Designing a minibinder against a sigma-70 region 4 protein

The binder covers a largely helical surface that mixes acidic side chains with hydrophobic patches. This surface belongs to the target, an RNA polymerase sigma-70 region 4 domain-containing protein from Chloroflexota, of which the sequence here may be a single domain.

Target sequence: MSAEAIIHQCECEVCKAGLEAEIVKSHQRINLFLSRLNEPQRRWYAATLSEEGDSPSDCQLALITGLDEKTIRRGKAEMQDQLSFLPADRQRREGGGRLRAEKKTRS

Starting minibinder, 94 residues: QLLSRKEMLRVHERLFLKALKEDPEMAREIERIFKELSGEEAFREMARLLKKQLREKFGWSDMTINNFLRYFRKLLKKFEKNPEAFERIMRMAQ

The predicted pose of the binder on its target:
Amino acid sequence: MSAEAIIHQCECEVCKAGLEAEIVKSHQRINLFLSRLNEPQRRWYAATLSEEGDSPSDCQLALITGLDEKTIRRGKAEMQDQLSFLPADRQRREGGGRLRAEKKTRS
Amino acid sequence: QLLSRKEMLRVHERLFLKALKEDPEMAREIERIFKELSGEEAFREMARLLKKQLREKFGWSDMTINNFLRYFRKLLKKFEKNPEAFERIMRMAQ
């Protein structure tokens, strides 16, 4: 394990019990991927792991990923809204973050 | 990538069996509760016992325990519709 990467260790009951090696490996891969994402990307990806109504729950996702349940719910709400607050044509800003809509190159 | 609900129920059945094997006195209490109570009352009493064991003997956090108990509630409903399945688990735990 890299000392520089903080990779959450799944705390769900299946991983804590150690009964299902393939599930443990799957959750380890999820957390490896999450360790390379920024904060909004983590909550959006976690939201995609939730399937129709019955699995995984917000609590289960929080245990798997280390994100708070509130963060999970926020990610789900943002994905349901199709990320409308974040235009798909966002461009990297010269100077690292200052916005001027007029000078922004539209794509 | 993630298990289906049906597969998760089977996994939680194995977790339940493991808990029963590691605490025979709790297992006897759970069997008694299953015979004497039903529905939400049975769930609350069994959940109290499982929560105590998982916290005290296994060191699980309340969040991990509560997630297990959400699946256990579904598992108990399955056992109530098919008591033979519950009896089989109890025999396996002996």

All structures and binding outcomes here are computed predictions, not measurements. Each step makes one mutation in the binder and is compared with the best design so far.

What is your best estimate: does p.Met63Tyr strengthen, weaken or preserve binding?

Prediction: Weakens, by this estimate. In binder helix 4, Met63 rests against target Cys59, Leu63 and Glu69. Tyrosine keeps these partners, adds target Ala62 and hydrogen-bonds to Glu69, while a hydrogen bond with target Gln60 passes from binder Tyr71 to Asn67. The contacts do not explain the decline, though flexible methionine may fit more easily. Met63 stays.

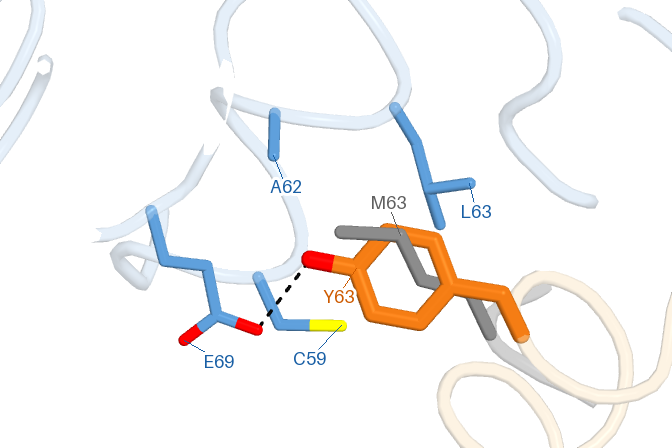
The p.Met63Tyr site, with the old side chain gray, the new one orange, and target Cys59, Ala62, Leu63 and Glu69 blue. Each close-up shows one of several predicted models, with close polar atoms joined by dashes; some don't hold up in repeat predictions, and the text doesn't count them.

Does p.Arg14Ile reduce how well the binder holds onto the target?

Prediction: Yes, the modelled hold is reduced. Arg14, in binder helix 1, forms a salt bridge with target Glu20. Isoleucine exchanges this for hydrophobic contact with target Leu19, and binder Asn67 stops packing against target Glu13. The charge pair appears to be worth more, so arginine stays.

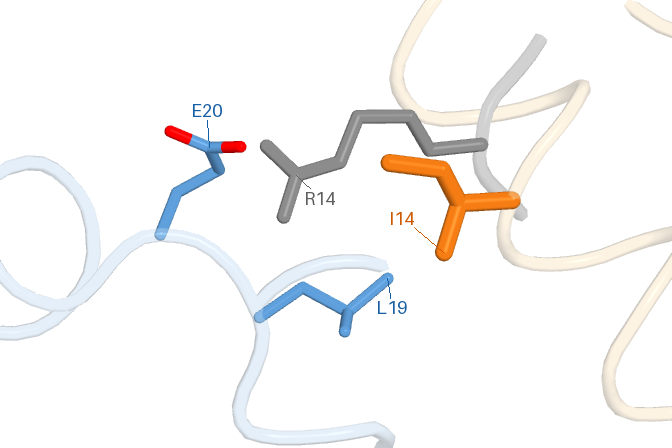
The p.Arg14Ile site beside target Leu19 and Glu20.

How would you rate p.Trp60Met as a modification to binding?

Prediction: Beneficial, most likely. From a binder loop, Trp60 lies against target Glu13, Lys16 and Ala17. Methionine keeps the first two, and binder Phe58 takes over Ala17. Binder Gly59 gains a backbone hydrogen bond to target Lys16, and binder Thr64 meets target Cys12, although binder Leu15 leaves target Leu19. A slimmer side chain probably lets the loop settle closer. Met60 is carried forward.

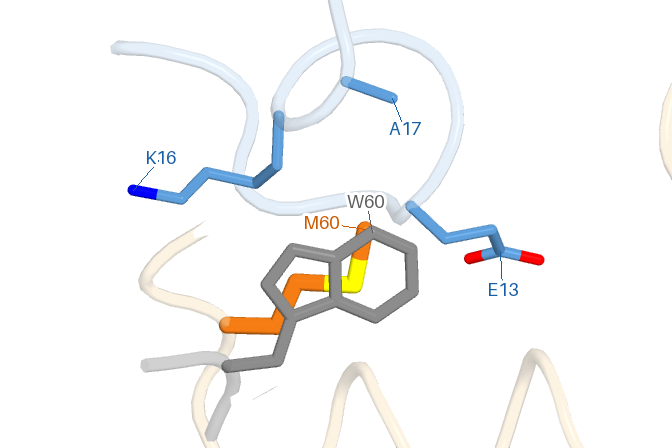
The p.Trp60Met site with target Glu13, Lys16 and Ala17.

If the budget covers only variants that improve binding, does p.Lys18Val qualify?

Prediction: It doesn't; computed binding falls sharply. Lys18, in binder helix 1, only grazes target Ala17 and Leu19, yet the valine variant cannot be placed reliably on the target. Such light contacts do not explain the loss. Branched valine may unsettle the helix, or the charge may matter. Lysine stays.

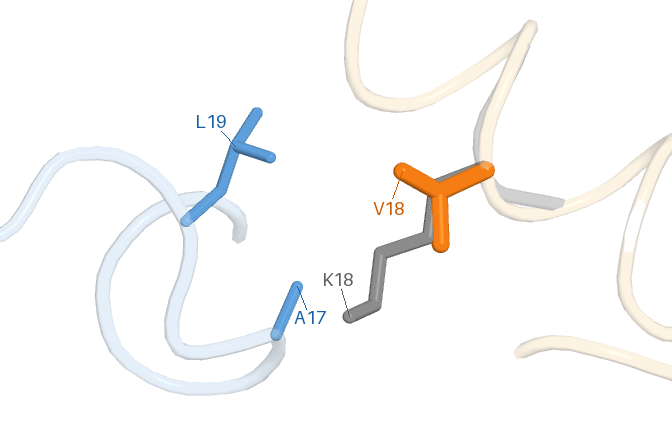
The p.Lys18Val variant laid onto the earlier design's pose, near target Ala17 and Leu19.

Which word describes the binding consequence of p.Val11Lys?

Prediction: Decline, and a large one is expected. Val11, in binder helix 1, nestles among target Val14, Glu20 and Ile23. With lysine, no dependable bound arrangement emerges. A long, charged side chain seems ill suited to this partly hydrophobic spot despite the nearby glutamate. Valine stays.

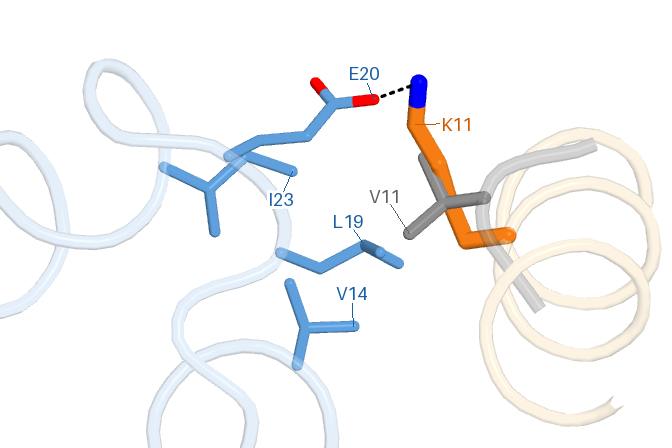
The p.Val11Lys site among target Val14, Leu19, Glu20 and Ile23.

Would you estimate that p.Tyr71Lys strengthens, weakens or preserves binding?

Prediction: Weakens, by this estimate. Tyr71, in binder helix 4, brushes target Glu13 and Gln60, whereas lysine finds no lasting partner. Binder Thr64 also loses target Leu63, and binder Phe68 loses target Glu13. The ring may help position these neighbours, and it is retained.

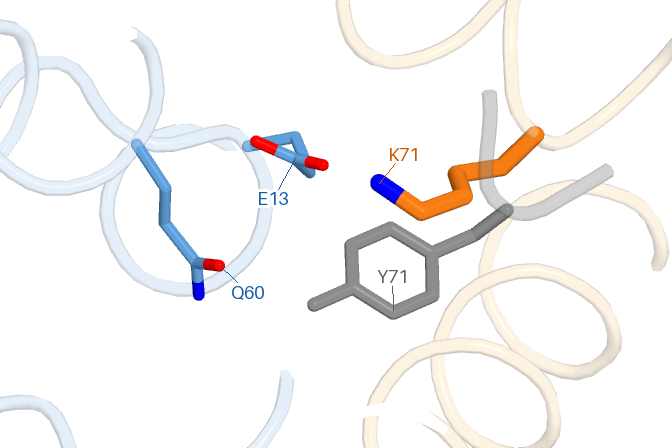
The p.Tyr71Lys site near target Glu13 and Gln60.

Does p.Asn67His loosen the binder's hold on the target?

Prediction: No, the modelled hold becomes firmer. Asn67, in binder helix 4, hydrogen-bonds to target Glu13 and fits against it and target Cys59 and Leu63. Histidine preserves all this and reaches target Gln60, while binder Arg5 gains packing and a backbone hydrogen bond with target Asp54. The ring plausibly fills the space better while remaining a hydrogen-bond donor. His67 joins Met60 in the best design so far.

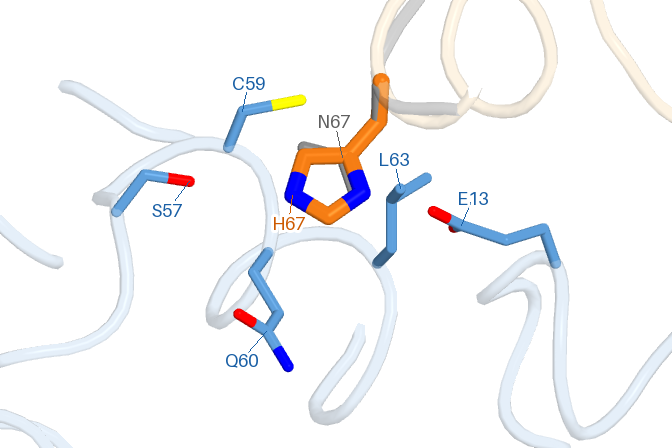
The p.Asn67His site with target Glu13, Ser57, Cys59, Gln60 and Leu63.

How does p.His12Lys rate as a change to binding?

Prediction: Very harmful, most likely. His12, in binder helix 1, presses against target Glu13 and hydrogen-bonds to it. Lysine makes a salt bridge there, but binder His67 loses its own hydrogen bond to that glutamate, and other contacts shift around the interface. The charge pair apparently cannot replace the arrangement of two histidines sharing one carboxylate. His12 stays.

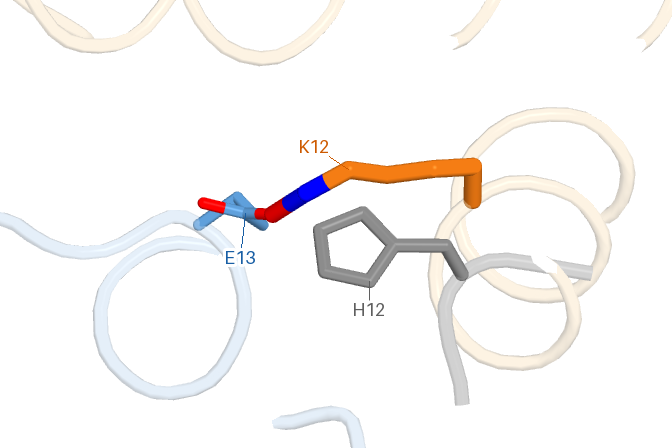
The p.His12Lys site beside target Glu13.

With funds only for improved binding, does p.Lys6Gln qualify?

Prediction: It doesn't; computed binding is about flat. Lys6, in binder helix 1, hardly reaches target Asp54, and glutamine makes no persistent contact. This position seems to contribute little, and the mutation is not kept.

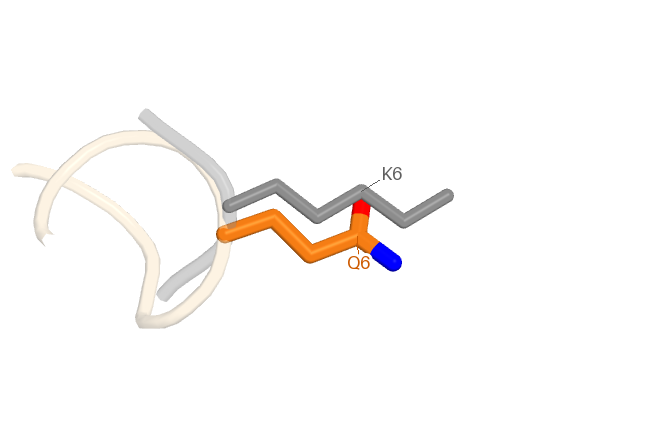
The p.Lys6Gln site, with no target residue close enough to draw.

What does p.His67Arg mean for binding?

Prediction: Decline, predicted to be steep. In binder helix 4, arginine turns histidine's hydrogen bond with target Glu13 into a salt bridge and adds hydrogen bonds to target Ser57 and Gln60. However, it gives up target Cys59, and binder Met63 parts from target Glu69. A compact fit may matter more here than added polar bonds. His67 stays.

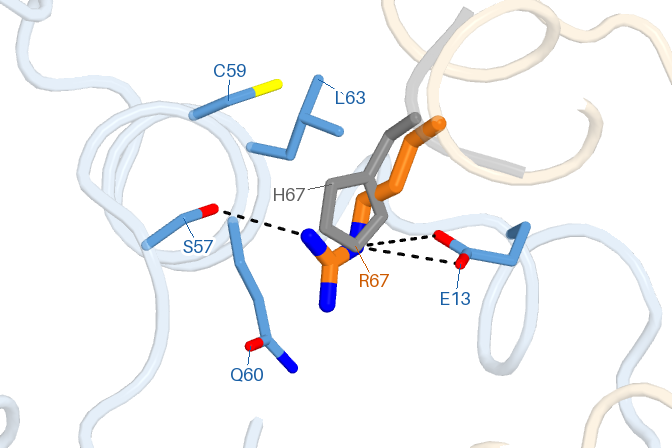
The p.His67Arg site with target Glu13, Ser57, Cys59, Gln60 and Leu63.

By your estimate, is binding strengthened, weakened or preserved by p.Met8Gly?

Prediction: Weakened, by this estimate. Met8, in binder helix 1, skims target Gln60. Glycine has no stable contact, although binder Ser4 now meets target Asp54. Glycine's flexibility tends to destabilize helices, which may cost more than the lost touch. Methionine stays.

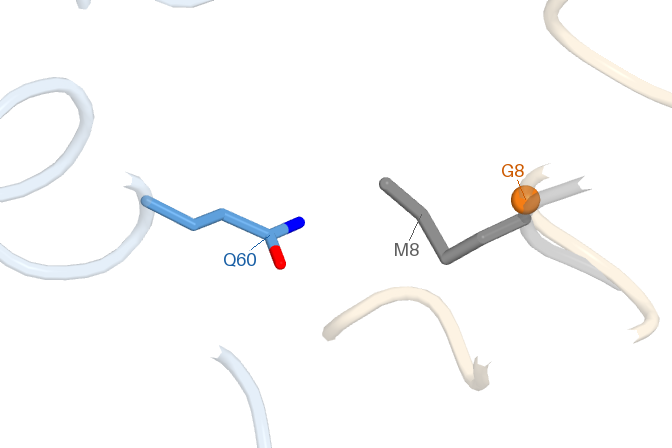
The p.Met8Gly site near target Gln60.

Does p.Val11Asn reduce the binder's grip?

Prediction: Yes, the expected grip is reduced. In the best design so far, this helix 1 valine touches target Val14 and Glu20, and asparagine retains only Val14. Binder Ser4 and Arg5 gain hydrogen bonds around target Asp54, but binder Met63 loses target Glu69. A polar amide probably suits this spot less well than valine, which remains.

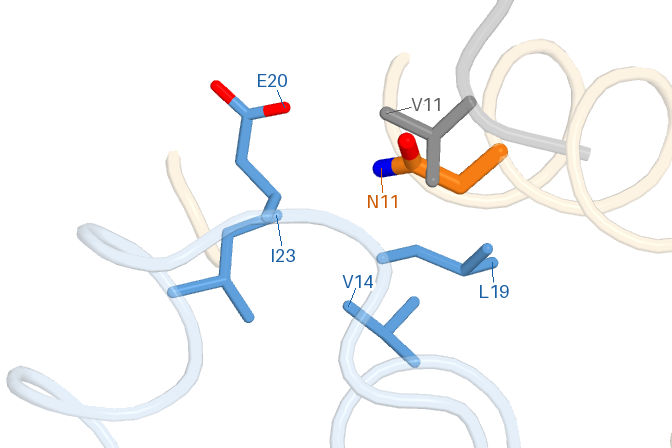
The p.Val11Asn site among target Val14, Leu19, Glu20 and Ile23.

What rating would you give p.Thr64Gln for its effect on binding?

Prediction: Severely harmful, most likely. Thr64, in binder helix 4, hydrogen-bonds to the backbone of target Glu11 and tucks against target Cys12 and Glu13. Glutamine keeps the bond but leans on target Glu11 and Leu63 instead, and binder Gly59 loses its backbone hydrogen bond to target Lys16. The longer side chain may displace the neighbouring binder loop. Threonine stays.

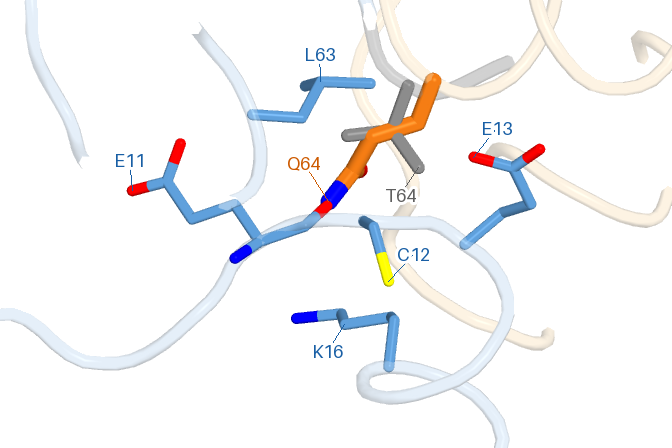
The p.Thr64Gln site with target Glu11, Cys12, Glu13, Lys16 and Leu63.

Does p.Gly59Met qualify for a budget reserved for gains in binding?

Prediction: It doesn't; modelled binding is essentially level. This binder loop position hydrogen-bonds to target Lys16 through its backbone with either residue, which probably explains why adding a side chain matters little. Glycine stays.

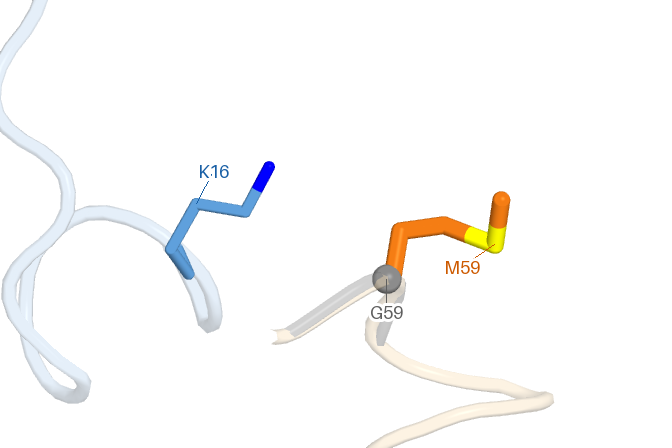
The p.Gly59Met site beside target Lys16.

What verdict captures the binding consequence of p.Tyr71Phe?

Prediction: None, or nearly none, as computed. By now Tyr71, in binder helix 4, has no consistent target contact, and phenylalanine just brushes target Glu13. Taken with the lysine result, this suggests that the ring is useful and its hydroxyl dispensable. Tyrosine stays.

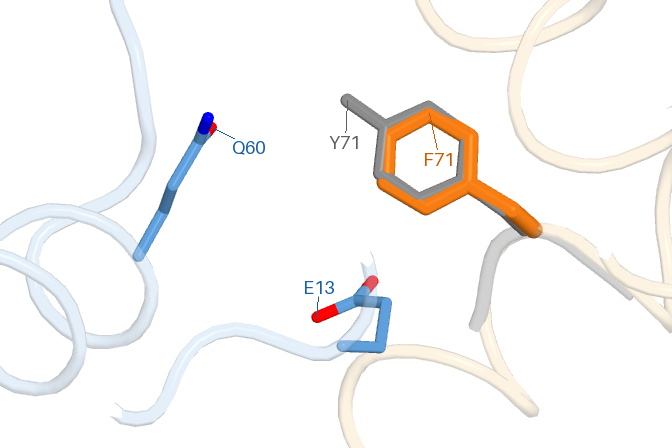
The p.Tyr71Phe site near target Glu13 and Gln60.

Do you expect p.Val11Glu to strengthen, weaken or preserve binding?

Prediction: Weaken, by this estimate. Where valine in binder helix 1 meets target Val14 and Glu20, glutamate touches target Ile23 and brings a like charge close to Glu20. Binder Met63 also loses target Glu69, among other shifts. Repulsion may contribute, but lysine and asparagine also fare worse, so the common preference seems to be small and nonpolar. Valine stays.

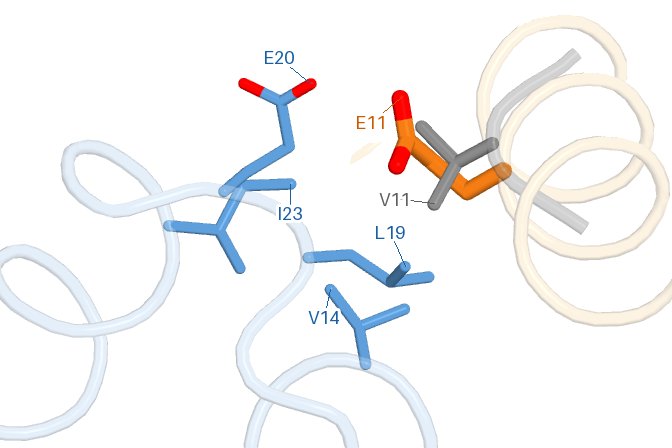
The p.Val11Glu site among target Val14, Leu19, Glu20 and Ile23.

Is the binder's hold on the target reduced by p.His12Tyr?

Prediction: Yes, the computed hold is reduced. Like histidine, tyrosine in binder helix 1 contacts and hydrogen-bonds to target Glu13. Elsewhere, binder Ser4 replaces Arg5 in packing against target Asp54, while binder Val11 and Met63 lose target Val14 and Glu69, respectively. The larger ring may shift how the binder sits. Histidine stays.

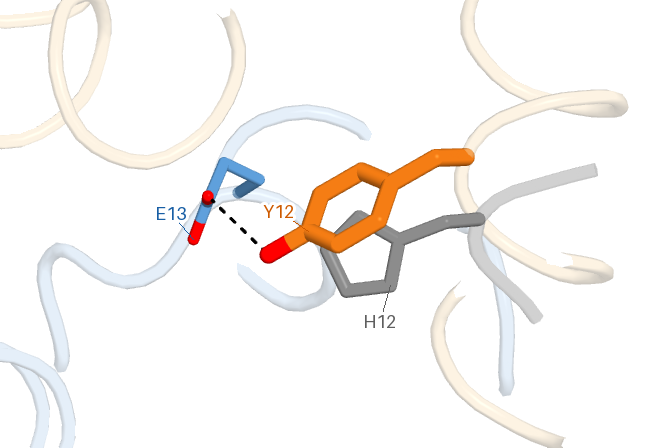
The p.His12Tyr site beside target Glu13.

How would you rate the effect of p.Phe68Tyr on binding?

Prediction: Neutral, most likely. Either ring in binder helix 4 lies against target Glu13, so the hydroxyl seems to be tolerated. Binder Leu15 regains target Leu19, while binder Arg5 and Val11 lose contacts with target Asp54 and Val14, respectively. Phenylalanine stays.

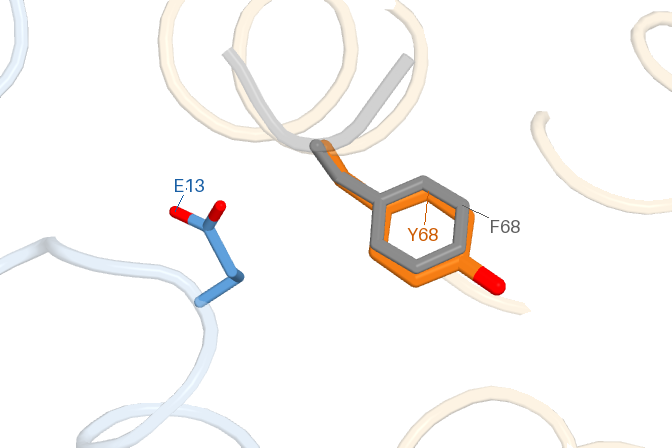
The p.Phe68Tyr site beside target Glu13.

If only improved binding earns funding, does p.Arg70Tyr qualify?

Prediction: It qualifies; predicted binding goes up. Arg70, in binder helix 4, scarcely reaches target Ser57 and Cys59, whereas tyrosine settles against target Pro56. Aromatic rings often pair well with proline, a plausible source of the gain. Meanwhile, binder Leu2 moves from target Pro56 to Leu61, binder Arg5 trades target Asp54 for a salt bridge with target Glu52, and binder Met8 engages target Gln60. Tyr70 is kept.

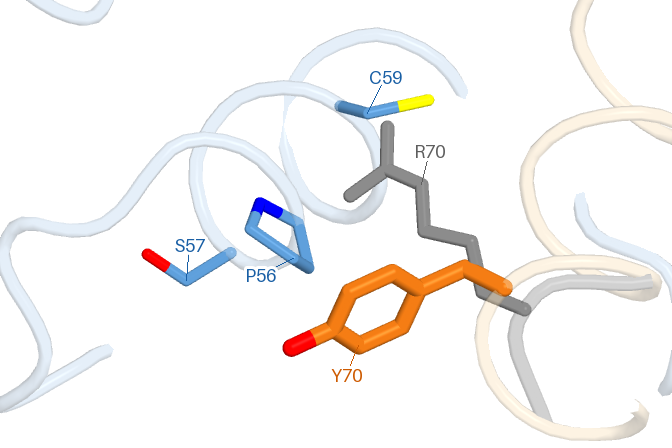
The p.Arg70Tyr site with target Pro56, Ser57 and Cys59.

The best design overall combines p.Trp60Met, p.Asn67His and p.Arg70Tyr. It is predicted to bind far better than the starting design, and its interface is modelled with confidence.

Final sequence: QLLSRKEMLRVHERLFLKALKEDPEMAREIERIFKELSGEEAFREMARLLKKQLREKFGMSDMTINHFLYYFRKLLKKFEKNPEAFERIMRMAQ

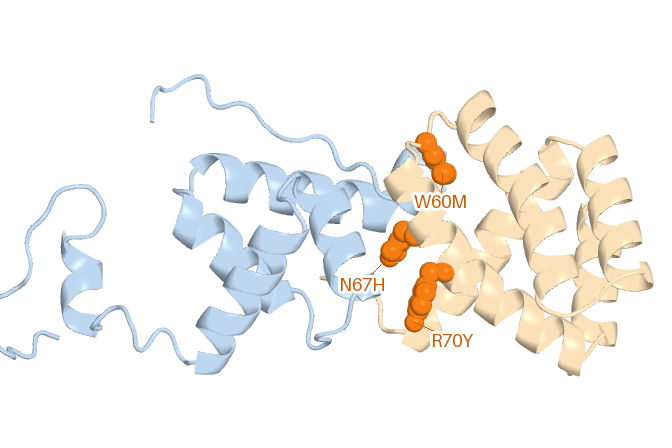
The whole final complex, with the target pale blue, the binder pale orange, and the side chains from p.Trp60Met, p.Asn67His and p.Arg70Tyr as orange spheres.

The predictions favor a binder whose helices 1 and 4 enclose target Glu13, with histidines at binder positions 12 and 67 supplying hydrogen bonds and binder Leu15, Met60 and an aromatic residue at 68 packing around it. Nearby on the binder, they favor short threonine at 64, flexible methionine over large rings at 60 and 63, and tyrosine at 70 facing target Pro56. Support appears to come from binder Arg14 pairing with target Glu20, and from a small nonpolar residue at binder position 11 and a ring at 71.

They disfavor replacing either histidine with a long, positively charged side chain, even when a salt bridge results, as well as polar residues at binder position 11 and glutamine at 64. They also argue for keeping binder Met8 and Lys18, because a residue with little target contact can still be costly to replace.